# Nanobody design against bacterial Ribonuclease 3

The target, bacterial Ribonuclease 3: MEEAFSQRLGLRWNNRGLLRQALVHSSYANEHPEVRPSNERLEFLGDAFLDFVVAEELFRRCPDLSEGDLTALRSAVVEGKALARIALSLGVHQALLLGKGEEATGGRERSSTLAGAFEALVGAVLLDQGYQQAREFVLRTLGPLLEQVVAQGVPKDPKSLLQERVQGEGKGLPEYRTREVEGEGHGHLFLAEVWVEGKLVGQGWGPRKSLAEREAARQALERLYPDRPEKGLQ

The starting nanobody (both chains are numbered sequentially): QVQLQESGGGLVQAGGSLRLSCAGSGRTSSIFKMAWFRQAPGKEREFVSSIVWLGGDTVYRDSVKGRFTIARDNAANAVYLQMNSLKPEDTAVYYCAAQLWLSDSDYWGQGTQVTVSS

Predicted structure:
Amino acid sequence: MEEAFSQRLGLRWNNRGLLRQALVHSSYANEHPEVRPSNERLEFLGDAFLDFVVAEELFRRCPDLSEGDLTALRSAVVEGKALARIALSLGVHQALLLGKGEEATGGRERSSTLAGAFEALVGAVLLDQGYQQAREFVLRTLGPLLEQVVAQGVPKDPKSLLQERVQGEGKGLPEYRTREVEGEGHGHLFLAEVWVEGKLVGQGWGPRKSLAEREAARQALERLYPDRPEKGLQ
Amino acid sequence: QVQLQESGGGLVQAGGSLRLSCAGSGRTSSIFKMAWFRQAPGKEREFVSSIVWLGGDTVYRDSVKGRFTIARDNAANAVYLQMNSLKPEDTAVYYCAAQLWLSDSDYWGQGTQVTVSS
């Protein structure tokens, strides 16, 4: 498992103990004292390094953006949900060591757990291989997210935008009707509908009610205001 | 923008097979995960299978494991659902969905009908 995962990452480790430590969630370390320490200190280090590398890259690639815009883009890239998706793409969820209770409650698929493990992995690469190799690892793994935020920005909150536009037309507030439906694995899936003056104008799905409602609002905006597409953060 | 178009639905007898396709167009480089959902008459839409685009990791609903296979086509920007050993309870409208790296469940196709007769 560790060897196959290491090859999947495209890394050759000088100290495999660092790789192993990055994969030890605190719940597992609590149950198995012989594998301590957990990945928490590596996560601390990796979090800081990740922020810096992403900030540096955005600074260089986006010379015309304000500090506020750069901060918004960096936050979107290093957001826990975004990092959890990177972790899933790398197979971190399969390699992570979890305690039995944590596993039973869906910890292997939990965004905060996966994001933390990715940050710990970054910290481990930094300690094992130095700054340049760790920077290259971060830029390689975050590639899809970086390309997306540079090209498109981060969308404005669609619920706020929908409310603003509907109220600007003198209509009543949007009403959201949201319910849980069957999801993927241990994950939750919600279906949200957004209604304006008794008429269904959008639908969306997401792992939380708030996210499903945001997607429903985005669909409503596309249906009701097709000539005014959403813009990145302003 | 990402647009999704399903195809391959139809009528098939129990025990038979169908292959569904979902072709993506537009900014397909923004796609993180592709999934199939289905909705039978009078029921809620339910998860069937998913694939993480770059890593290829797959997930299946328990009732379809071993019968359905999700796969991506690198050249065609498409995902497929191979459905074997079909049962009448697999009858539903099948929907393709795409999650983008920075959004959840951003795009859905219009669906394709699968009908499994006894």

All structures and binding effects here are computed predictions, not experimental findings.

## D57W, A97F and S103W

The starting binder has no reliable pose, so its contacts are unknown. What happens with aromatic side chains at position 57 in CDR2 and positions 97 and 103 in CDR3?

The variant comes out far ahead in the prediction and becomes the reference, the design on which further changes build. W57 lies against target R8, S89, G91, H93 and Q94 and hydrogen-bonds to the backbone of L88 and S89. F97 meets target P207, while W103 covers A76, Q148, V149, V154 and P155. Large rings plausibly anchor the binder, though their separate contributions are unknown.

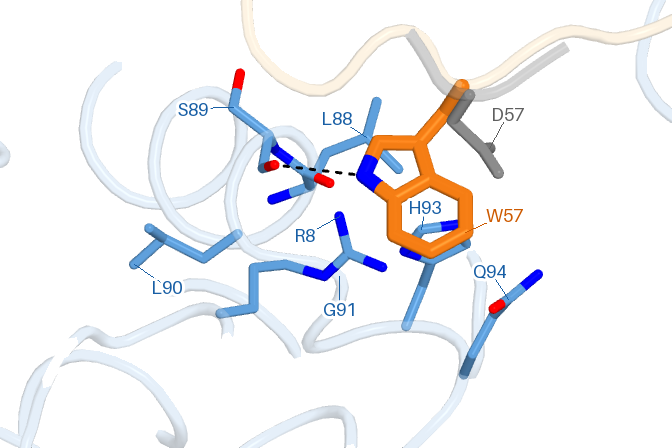
D57W beside target R8, L88, S89, H93 and Q94, with the old side chain gray, the new one orange and target residues blue. Dashes in these pictures mark polar contacts in a single prediction; the text goes by what most predictions agree on, which may be fewer bonds.

## W57F and L102N

Binder W57 hydrogen-bonds to the target backbone, and L102 in CDR3 rests on target L145, Q148 and V149. How do phenylalanine and asparagine compare?

They are predicted to diminish binding greatly, leaving no dependable pose. Phenylalanine lacks tryptophan's hydrogen-bonding NH, and asparagine puts a polar group by a largely hydrophobic patch. Either could be responsible.

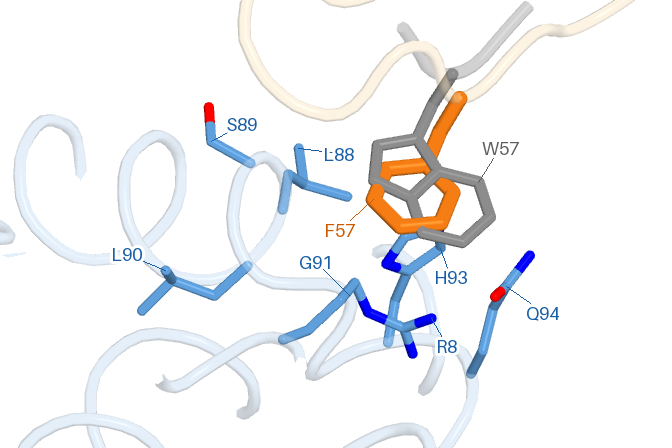
W57F near target L88, S89, H93 and Q94.

## S105E

Binder S105 in CDR3 only grazes target L211 and R218. What does a longer, acidic side chain do?

It scores above the reference and is kept. E105 hydrogen-bonds to target Q152, while binder S30 loses its bond to that residue. Binder L100 and W101 gain contacts with target Q148, and W103 gains a backbone hydrogen bond to R214. Glutamate's reach may help seat the whole loop.

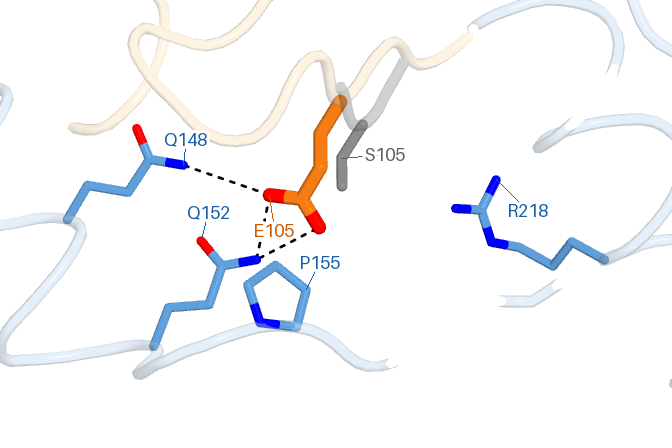
S105E with target Q148, Q152, P155 and R218.

## S29D, W57H and E105D

Binder S29 in CDR1 brushes target P144, W57 spans the patch around S89, and E105 bonds to Q152. How do two aspartates and a histidine fare?

The variant falls far behind in the prediction. D29 finds no stable partner, and D105 trades target Q152 for a salt bridge with R218. H57 touches target L88 and bonds to H93 but lacks tryptophan's bonds to the backbone. Its smaller footprint is a plausible cause, though not an isolated one.

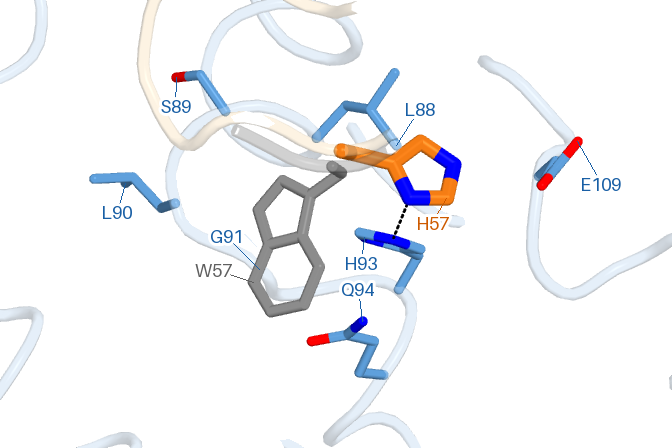
W57H with target L88, S89, H93 and Q94.

## R27N and L102G

Binder R27 in CDR1 skims target A151 and Q152, while L102 contacts V77, L145, Q148 and V149. What follows from shortening one side chain and removing the other?

The variant scores far below the reference and cannot be placed reliably. Glycine leaves nothing to fill leucine's hydrophobic site, which probably matters, although R27N may contribute.

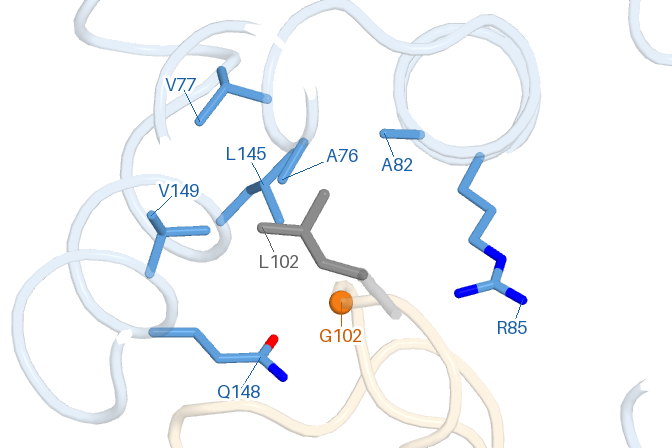
L102G with target V77, L145, Q148 and V149.

## S30G, L100G and L102F

Binder S30 in CDR1 and L100 in CDR3 both touch target Q148, and L102 occupies the patch beside it. What do two glycines and a phenylalanine do here?

Together they are predicted to diminish binding. G30 hardly reaches target Q148, and G100 retains only a backbone hydrogen bond to R85. F102 still meets target L145, Q148 and V149, but touches A76 instead of V77. Reduced packing around Q148 may explain the loss.

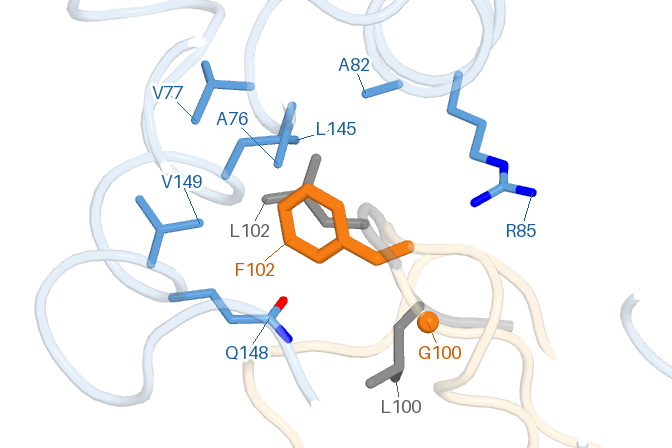
L102F and L100G near target A76, R85, L145, Q148 and V149.

## S30N

Binder S30 rests against target Q148. How does asparagine alone compare?

It comes out behind in the prediction. N30 adds a hydrogen bond to target Q152, but the L100, W101 and W103 contacts that arrived with S105E disappear. In this setting, the new bond may come at the expense of CDR3's fit.

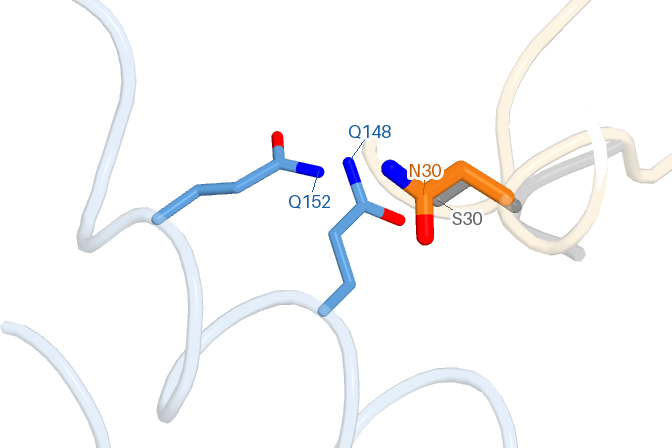
S30N with target Q148 and Q152.

## L100G

Binder L100 touches target Q148 and bonds to R85 through its backbone. What happens when only this side chain is removed?

The variant scores below the reference. The R85 bond survives, but the Q148 contact goes, as do the binder's links from L54 to target S89, W101 to Q148 and L102 to V77. Leucine may steady the surrounding loops in this reference.

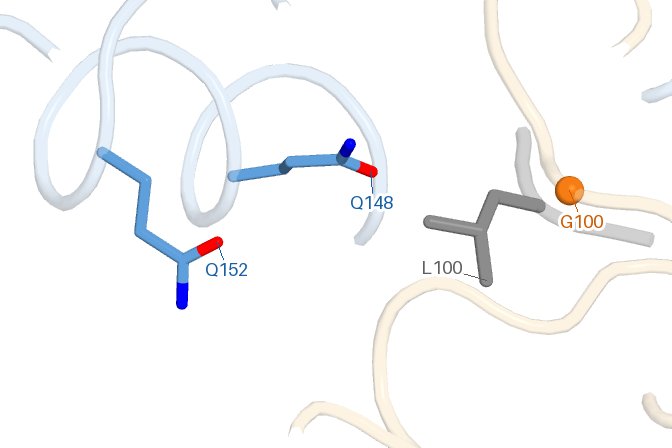
L100G with target Q148 and Q152.

## L54S, F97A and W103S

Binder L54 in CDR2 makes a backbone hydrogen bond to target S89, F97 meets P207, and W103 covers a patch including L73, A76, V149, V154 and P155. What is the effect of small side chains at all three?

Predicted binding is greatly diminished, and the pose moves. S54 only brushes target S89, A97 has no lasting contact, and S103 makes just a backbone bond to R85. The binder's framework also loses contacts with target L189 and R179. Two changes restore starting residues, supporting the idea that the rings act as anchors, though L54S clouds the comparison.

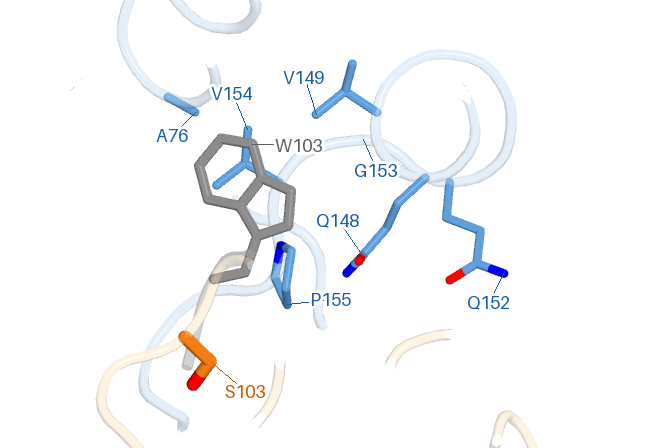
W103S with target A76, V149, V154 and P155.

## Q99L and L102F

Binder Q99 in CDR3 lightly touches target R85 and P207, while L102 sits against L145 and V149. How does a more hydrophobic pair perform?

It comes out far behind in the prediction, with no trustworthy pose. Phenylalanine may be too bulky for leucine's site, but the earlier F102 variant did dock, so the effect seems to depend on accompanying changes.

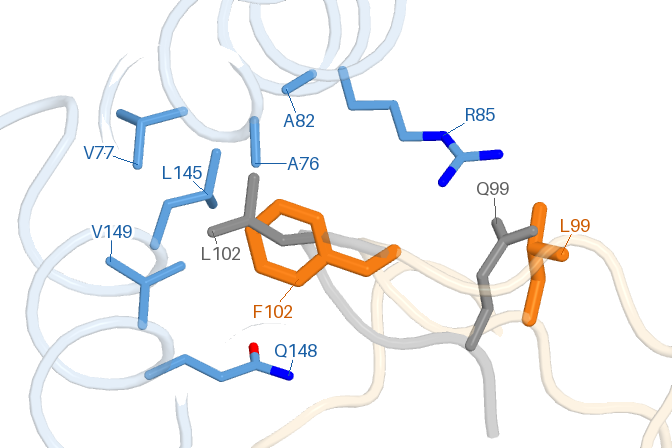
L102F and Q99L near target R85, L145, Q148 and V149.

## S30N, S50R and L100G

Binder S30 and L100 touch target Q148, whereas S50 in CDR2 has no consistent partner. What happens when two previously tested changes join an arginine at position 50?

The combination is predicted to boost binding and becomes the reference. R50 forms a salt bridge with target E109, N30 bonds to Q152, and G100 grazes R85. The salt bridge may outweigh the costs of the other two changes. Alternatively, N30 and G100 may suit each other, since that pair is never tested without R50.

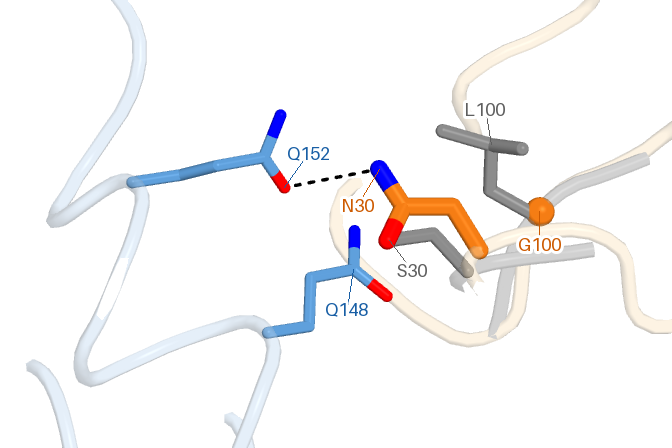
S30N and L100G with target Q148 and Q152.

## W53L and Q99L

Binder W53 in CDR2 makes no steady contact, and Q99 just reaches target R85. What does leucine do at both positions?

The variant scores above the reference, and both changes are kept. L53 also lacks a partner, and L99 only skims target R85 and L211, so their own contacts do not explain the gain. The effect may be indirect: binder L54 now rests on target S89, and D106 forms a salt bridge with R218, despite lying near the like-charged E215.

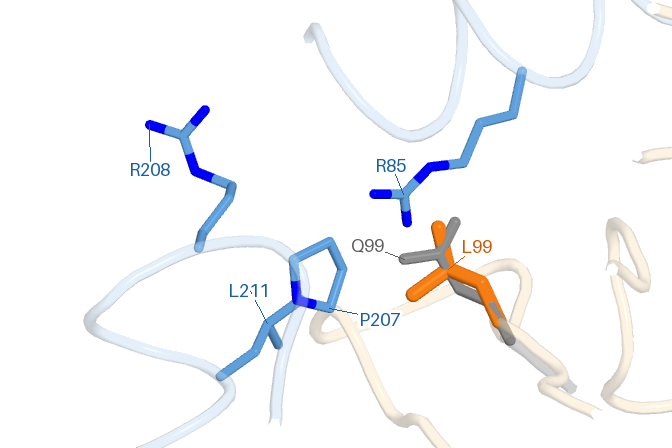
Q99L with target R85, P207, R208 and L211.

## L54Y and W57G

Binder L54 and W57 both contact target S89, with W57 extending to R8, H93 and Q94. What if position 54 gains a ring and position 57 loses one?

The pair is predicted to diminish binding sharply, and no reliable pose emerges. Tyrosine probably cannot replace the tryptophan's broad packing and hydrogen bonds, and it may also crowd its own site.

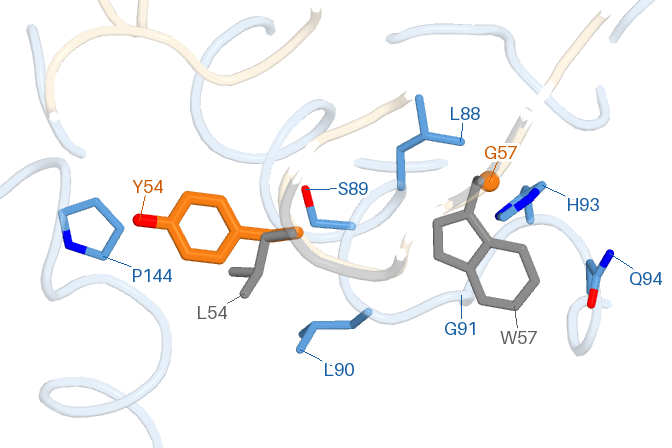
W57G and L54Y, overlaid on the earlier design's pose, near target L88, S89, H93 and Q94.

## R27E, V59I and L102Q

Binder R27 now hydrogen-bonds to target Q152, V59 in CDR2 touches H186, and L102 meets L145 and Q148. How do a charge reversal, a slightly larger side chain and a polar replacement fare?

The variant lands far behind in the prediction, in a different pose. E27 has no steady partner, I59 moves to target Q234, and the framework loses contacts with L189 and R179. Q102 hydrogen-bonds to target E79 and the backbone of A76, but these bonds apparently cannot make up for the disruption.

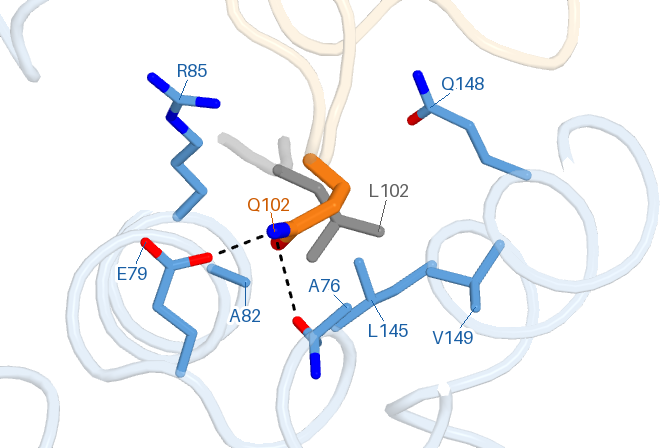
L102Q with target A76, E79, L145, Q148 and V149.

## The resulting design

The best design carries S30N, S50R, W53L, D57W, A97F, Q99L, L100G, S103W and S105E. It scores far above the start and has a confidently predicted interface.

Its sequence: QVQLQESGGGLVQAGGSLRLSCAGSGRTSNIFKMAWFRQAPGKEREFVSRIVLLGGWTVYRDSVKGRFTIARDNAANAVYLQMNSLKPEDTAVYYCFALGWLWDEDYWGQGTQVTVSS

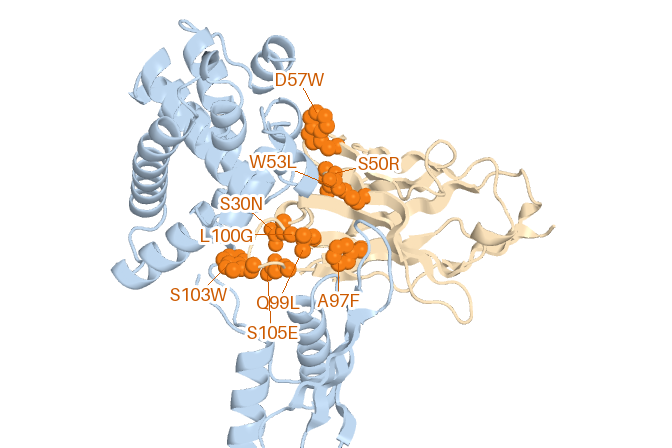
The whole final complex, with the target pale blue, the binder pale orange and side chains that differ from the start as orange spheres.

## What the predictions favor

The predictions favor large hydrophobic anchors: binder W57 by target L88 to Q94, where it also bonds to the backbone, and W103 against A76, V149, V154 and P155. Binder W101 and L102 cover the surface around target L145, and F97 meets P207. The binder's framework adds F37, R45 and W108 around target L189 and W205.

Polar side chains complete the modelled interface. Binder R27 and N30 bond to target Q152, while salt bridges join binder D104 to target K81 and R85, D106 to R218, E44 to R179 and R61 to E184. Glutamate is favored over serine at binder position 105. Both E105 and R50 arrive with gains, although their new bonds are not among the final design's main contacts.

The predictions argue against shrinking W57 or W103, or replacing L102 with glycine, a polar residue or phenylalanine, though each of these is tested only alongside other changes. They also caution against making S30N or L100G alone, as those come out ahead only together and with S50R.